# A nanobody against a Clostridium DUF2004 protein

Target, a Clostridium DUF2004 domain-containing protein (possibly just one domain): MNKSGIIKFLNENELSDIQEIEYKEGLVLRFFYDFDDVELDGAKAYSNEESDYEEESAEWYSEFFLPYLNDTAIDNVTDIVDELNEEFGVETQFISYDIDSSNYSYNEFVAVFFEGDKKIDIDDVMDELGL

Starting nanobody: QVQLQESGGGLVQAGGSLRLSCAASGGTRRFRTMGWFRQAPGKEREFVAASRRRGGSTYYADSVRGRFTISRDNAKNTVYLEMNSLKPEDTAVYYCAAAYRISPFPASELAYKFWGQGTQVTVSS

The predicted pose of the binder on its target:
């Protein structure tokens, strides 16, 4: 498995603070998707347009703003990872952490990359690492 | 340096067809979203259509749905707009747009980082 190539690919696609987490098999990486101003402004515009709630209320965040950002990050990470899988001949599973209203400028991810038919389940990885 | 080059514009009679092309070059990453906007004289630029690179997702303004078709050739970094049943109201400068990122709001100009110079489409009555 080309670990340095995978890390470089993720960096080139604007995923940040990539950290390897030691695990018995596969390659486990933690990284962040940092929202730019366009994405944040879009989330605000969407939330104000689709919601009857006051801007920045608890319901505004939990039902509109944070789900919009989380979906945006997952869509982009999925597309990046699918491209990586084709280029490096690996399979990937990942999980995203929830975003809260006090800390929404980025979305945190943990992913496992593995080769061949050896299936690695991200849920098992997270449980075994206590994450 | 990213360059978007539109082609295929011109003069056509109402009811006719045109096919626009936009080739993108010079990017350091893949263009995950490409699309078309248009601007008629004295009006604001408006969304026409967009397409994602993967998964075949397409998006259309209500005013063109059923008449226009967007497609992509990812190997050539090229997006196409096939325009059928053209109306005088379709007369505008058509702009190609591209982004490295996927937006859940592809009809917004803010979703796109790169823009072409535009190609004129004129539909005569």
């Amino acid at each position: 498995m080309n670990k340095s190539g995978i890390i470089k690919f993720l960096n080139e696609n604007e995923l940040s603070d990539i950290q390897e987490i030691e695990y018995k098999e596969g390659l486990v990486l933690r990284f962040f998707y940092d929202f730019d101003d366009v994405e944040l402004d879009g989330a605000k515009a969407y939330s104000n347009e689709e919601s009857d709630y006051e801007e920045e209320s608890a319901e505004w965040y939990s039902e509109f703003f944070l789900p919009y950002l989380n979906d945006t990050a997952i869509d982009n990470v999925t597309d990046i990872v699918d491209e990586l899988n084709e280029e490096f001949g690996v399979e990937t599973q990942f999980i995203s952490y929830d975003i809260d209203s006090s800390n929404y400028s980025y979305n945190e991810f943990v992913a496992v990359f593995f080769e061949g038919d050896k299936k690695i389940d991200i849920d098992d990885v997270m449980d075994e690492l206590g994450l | 340096q990213v360059q978007l080059q539109e082609s295929g514009g011109g003069l056509v009679q109402a009811g006719g067809s045109l096919r626009l092309s936009c080739a993108a070059s010079g990017g350091t990453r893949r263009f995950r979203t490409m699309g078309w906007f248009r601007q008629a004289p004295g009006k604001e630029r408006e969304f026409v259509a967009a397409s994602r690179r993967r998964g075949g997702s397409t998006y259309y303004a209500d005013s063109v749905r059923g008449r226009f078709t967007i497609s992509r050739d990812n190997a050539k970094n090229t997006v196409y707009l096939e325009m059928n049943s053209l109306k005088p109201e379709d007369t505008a400068v058509y702009y190609c747009a591209a982004a490295y990122r996927i937006s859940p709001f592809p009809a917004s100009e803010l979703a796109y980082k790169f823009w072409g110079q535009g190609t004129q489409v004129t539909v005569s009555s």

The site is strongly acidic. One patch of the target brings together E14, Y33, D34, D36, V38 and E39, while a helical stretch presents Y68, D71, T72, D75, N76, D79, I80, D82, E83 and E86. All structures here are models, so every effect on binding is a prediction, not a measurement.

Numbering is sequential along each chain, rather than by an antibody scheme. Each round mutates the incumbent, the best nanobody so far, and is compared with it.

## CDR3 and its neighbours

Problem: In round 1, what do R29D in CDR1 and R101Q and I102L in CDR3 do?

Solution: Predicted binding is essentially unchanged, and the starting design stays. Binder position 29 loses its salt bridge to target E14. Q101 gives up arginine's bridges to target E14, D36 and E39, but hydrogen-bonds to D36 and rests against E39. L102 reproduces isoleucine's contacts with target D75, N76 and D79. The lost bridges appear dispensable in this combination.

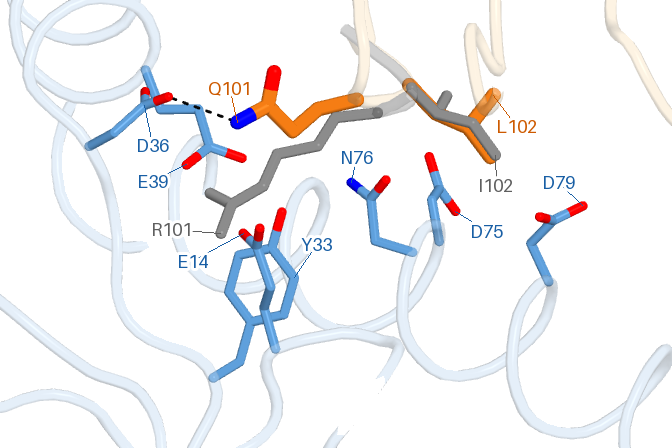
R101Q and I102L near target E14, D36, E39, N76 and D79, with old side chains gray, new ones orange and target residues blue. Throughout, dashed lines are the polar contacts of just the one model drawn; the text follows the consensus of the predictions, so the two can differ.

Problem: How does S103Y in CDR3 fare in round 2?

Solution: Predicted affinity increases greatly, making this the incumbent. Serine only grazes target Y68, whereas tyrosine lies against target D36, V38 and E39 and hydrogen-bonds to D36. Its ring probably covers unused surface while its hydroxyl satisfies a carboxylate. Binder R32 and R53 also gain contacts around target D79.

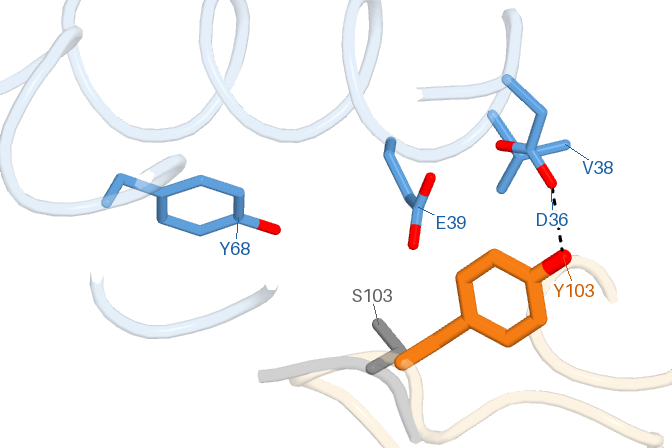
S103Y with target D36, V38, E39 and Y68.

Problem: What follows from Y103S with P104L in round 3?

Solution: The variant is a much poorer predicted binder and is discarded. The tyrosine's contacts vanish, as do those it brought to binder R32 and R53. L104 keeps proline's contact with target Y68 and adds D71. Given round 2, losing tyrosine is the likely cause.

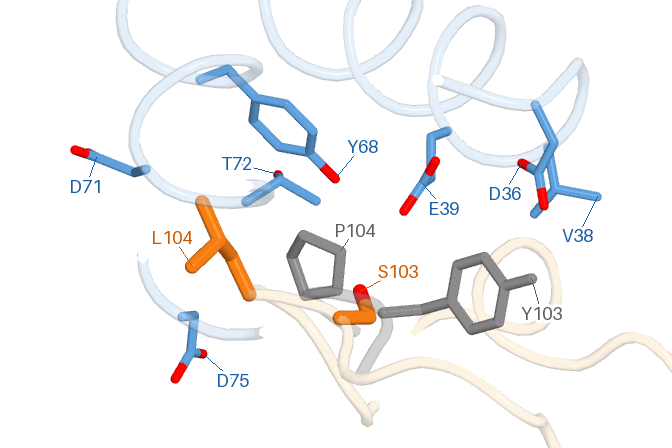
Y103S and P104L with target D36, V38, E39, Y68 and D71.

Problem: Round 4 shortens two CDR3 residues, with I102V and P104G. What happens?

Solution: The modelled interaction gets weaker, so neither is kept. V102 retains the backbone hydrogen bond to target N76 but loses isoleucine's packing against N76 and D79. G104 scarcely reaches target Y68. Reduced surface contact is a plausible cause, though the two effects cannot be separated.

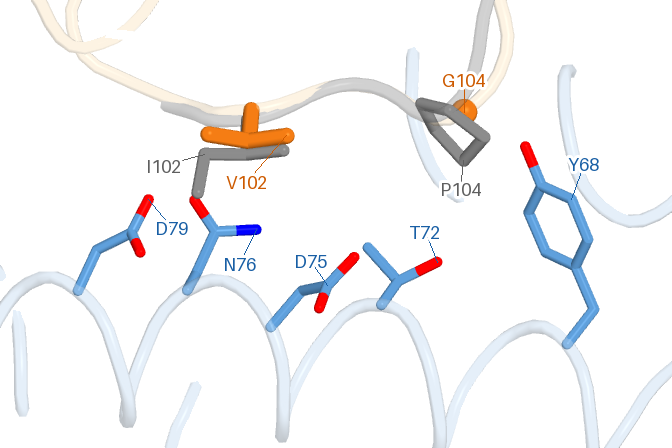
I102V and P104G with target Y68, N76 and D79.

## The loops along the acidic helix

Problem: What comes of R53S in CDR2 and P106G in CDR3 in round 5?

Solution: Predicted affinity holds about level, and the incumbent stands. Binder R53 bridges to target D79 and E86 and leans on E83, while serine offers just a hydrogen bond to D79. Position 106 has no lasting target contact either way. The arginine seems to contribute less than its contacts suggest.

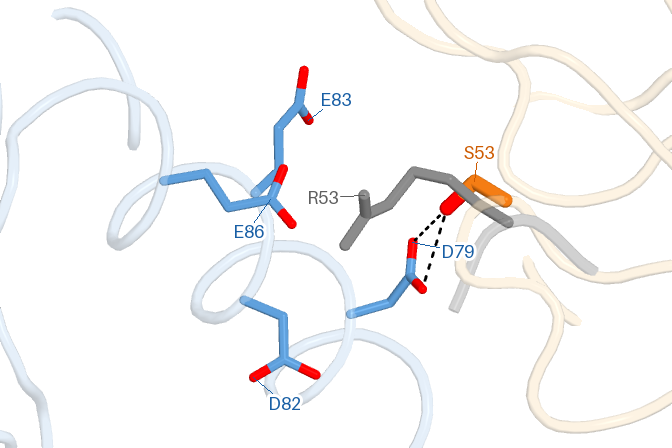
R53S with target D79, D82, E83 and E86.

Problem: Do R30N in CDR1 and P104T in CDR3 matter in round 6?

Solution: The modelled interface is about as good as before, so neither is adopted. N30 stays against target E83 and adds a hydrogen bond to it. T104 sits on target Y68 as proline does. Both replacements preserve the local packing, which may explain the tie.

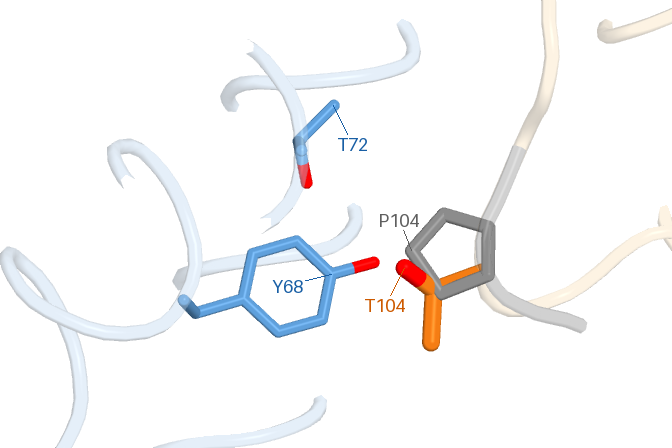
P104T with target Y68 and T72.

## The acidic patch and the helix

Problem: Round 7 tests R101L alone. What is the result?

Solution: Predicted binding is sharply reduced, and the mutation is rejected. Binder R101 bridges to target E14, D36 and E39 and hydrogen-bonds to Y33 and the D34 backbone. The leucine variant yields no reliable bound arrangement. Since glutamine is tolerated in round 1, the likely problem is a side chain unable to hydrogen-bond among these acids, more than lost charge alone.

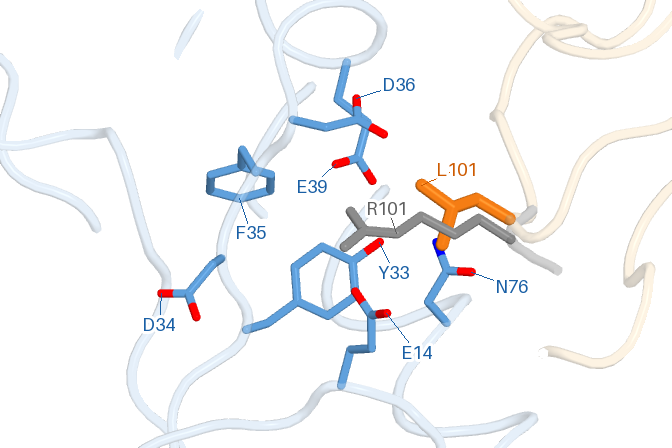
R101L with target E14, Y33, D34, D36 and E39.

Problem: How do R52M and R53Q in CDR2, with L110G in CDR3, perform in round 8?

Solution: The modelled interaction is roughly unchanged, leaving the incumbent in place. Binder R52 only brushes target D75, and methionine makes no stable contact. Q53 loses the salt bridges but still touches target D79. Position 110 remains marginal to target V38. New bridges from binder R30 to target D79 and binder R54 to target D75 may compensate.

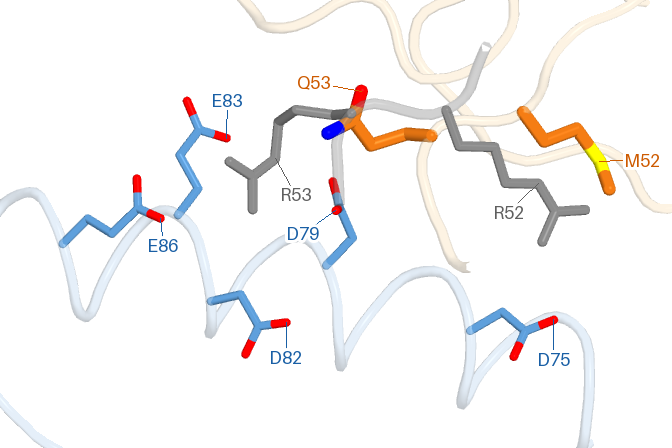
R52M and R53Q with target D75, D79, E83 and E86.

Problem: Round 9 combines R29T, R30H and R101H. How does it compare?

Solution: The modelled interface deteriorates, and all three are dropped. T29 lets go of target E14, and H30 moves from target E83 to F9. H101 hydrogen-bonds to target Y33 and E39 but no longer engages E14, D34 or D36. Histidine is shorter than arginine and mostly neutral, so it may suit these acids less well, but no single mutation can be blamed.

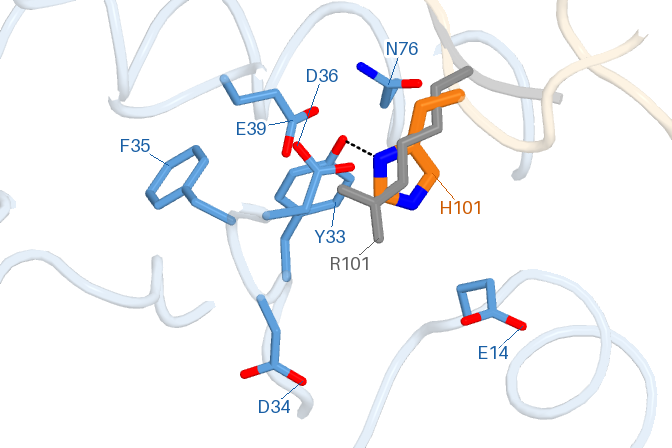
R101H with target E14, Y33, D36 and E39.

Problem: What does I102H do in round 10?

Solution: Predicted affinity decreases, so isoleucine stays. Histidine keeps the backbone hydrogen bond to target N76 and adds a hydrogen bond to D75, but stops packing against N76 and D79. Binder R32 and R53 also lose their bridges to target D79. Alongside the leucine and valine variants, this suggests that a sizeable aliphatic side chain fits best.

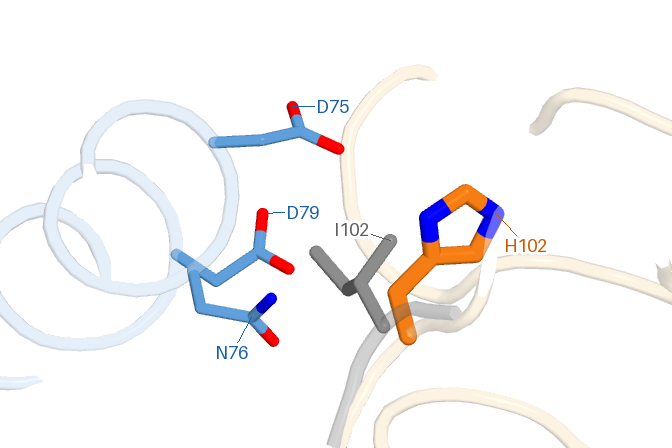
I102H with target D75, N76 and D79.

## CDR1, CDR2 and CDR3 around the helix

Problem: What is the effect of R53S with R54S in CDR2 in round 11?

Solution: Predicted binding is improved, and the pair enters the incumbent. The arginines' bridges to target D79, D82 and E86 give way to hydrogen bonds, from S53 to D79 and from S54 to D79 and D82. Short hydroxyl side chains may fit this helix with less loss of flexibility. Round 5 includes R53S without a gain, which points toward R54S or the pairing, but R54S is never tested alone.

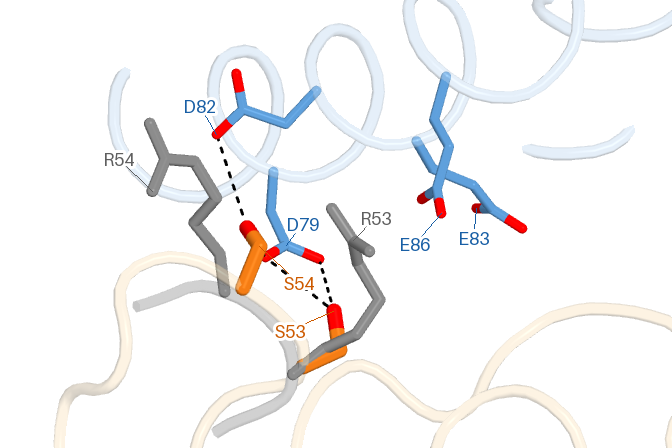
R53S and R54S with target D79, D82, E83 and E86.

Problem: How does R32Y in CDR1 fare in round 12?

Solution: The modelled interaction gets far weaker, and arginine is retained. Binder R32 bridges to target D79 and E83, lies against I80, and hydrogen-bonds to N13 and the D79 backbone. With tyrosine, the complex cannot be placed with confidence. A rigid, neutral ring probably cannot serve all these partners.

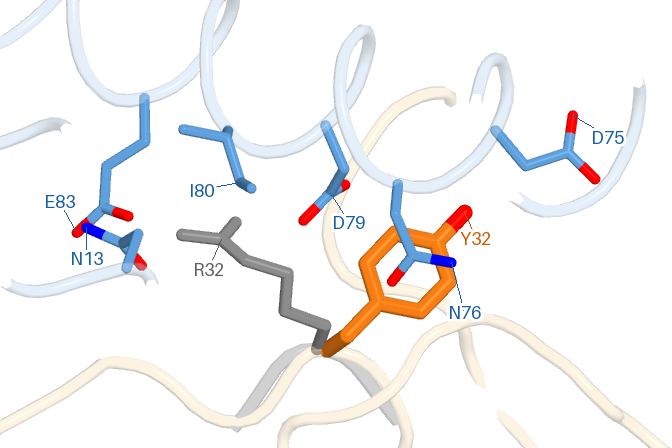
R32Y, laid onto the earlier design's pose, with target N13, D79, I80 and E83.

Problem: Round 13 makes R30S, S54N and Y103R, one in each loop. What happens?

Solution: This is a poorer predicted binder, and it is set aside. S30 loses the bridge to target E83, and N54 loses serine's hydrogen bonds to target D79 and D82. R103 forms bridges to target D36 and E39 and still touches V38, but that does not rescue the combination. Any of the three could contribute to the decline.

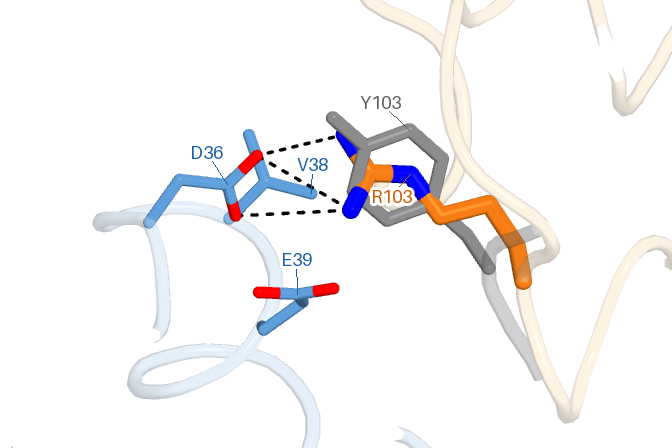
Y103R with target D36, V38 and E39.

Problem: What do S57K in CDR2 and P104K and F105L in CDR3 do in round 14?

Solution: The modelled interface improves, and all three carry forward. K104 stays against target Y68, gives up proline's contact with T72 and forms a salt bridge to D71. L105 loses phenylalanine's packing on target Y46 and Y68, while position 57 has no persistent contact before or after. Binder R30 gains a bridge to target E86. The new bridges or added positive charge could explain the gain, but no mutation is isolated.

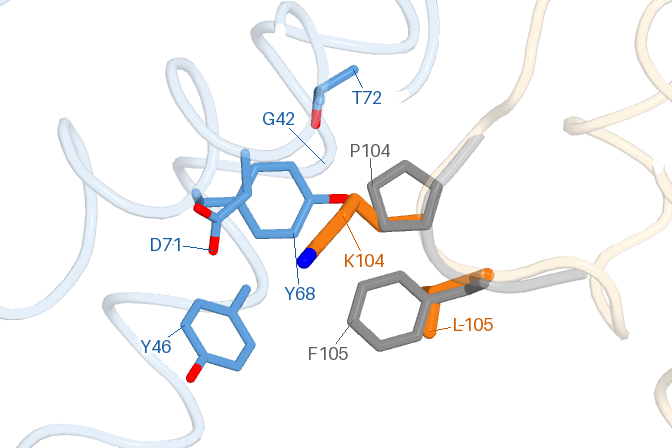
P104K and F105L with target Y46, Y68, D71 and T72.

Problem: Round 15 pairs R32Y with S54E. What is the outcome?

Solution: Predicted affinity decreases steeply, and the incumbent remains. No trustworthy complex emerges, so the contacts of binder R32 and S54 around target D79 have no identifiable replacements. Glutamate might be repelled by target D79 and D82, but R32Y alone already produces a large loss.

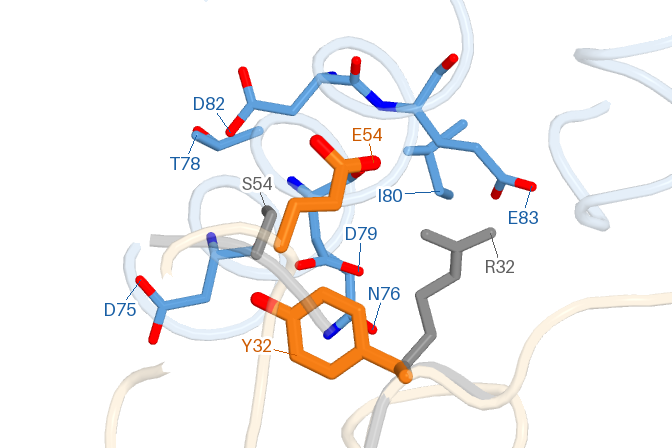
R32Y and S54E, laid onto the earlier design's pose, with target D79, I80, D82 and E83.

## What this target wants

The best design comes from round 14 and carries R53S, R54S, S57K, S103Y, P104K and F105L. It is a far better predicted binder than the start, with a confidently modelled interface.

Its sequence: QVQLQESGGGLVQAGGSLRLSCAASGGTRRFRTMGWFRQAPGKEREFVAASRSSGGKTYYADSVRGRFTISRDNAKNTVYLEMNSLKPEDTAVYYCAAAYRIYKLPASELAYKFWGQGTQVTVSS

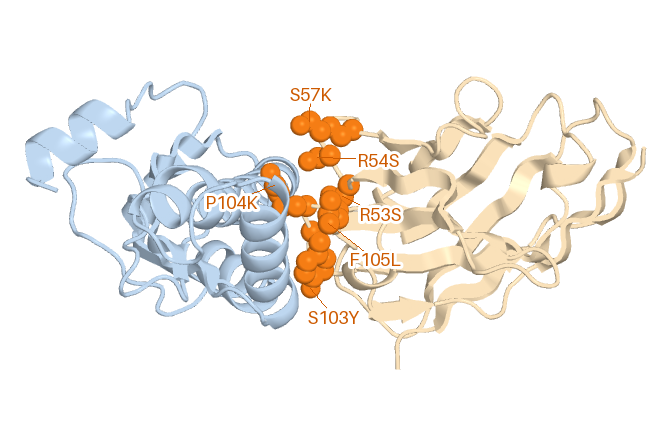
The whole final complex, with the target pale blue, the binder pale orange and side chains that differ from the start as orange spheres.

The predictions favor three anchors on the binder: R32 against target D79 and E83, a long hydrogen-bond donor at 101 (most securely arginine) among target E14, D36 and E39, and Y103 across target D36, V38 and E39. Around them, they favor isoleucine or leucine at 102 and serines at 53 and 54. Lysine at 104, reaching target D71, belongs to a favored combination.

They disfavor tyrosine at 32, leucine at 101, histidine at 102, serine at 103, and shrinking 102 and 104 together. Binder positions 29, 30 and 52 appear more tolerant. Acidic as the target is, the models reward well-placed charge and close packing over simply having more arginines.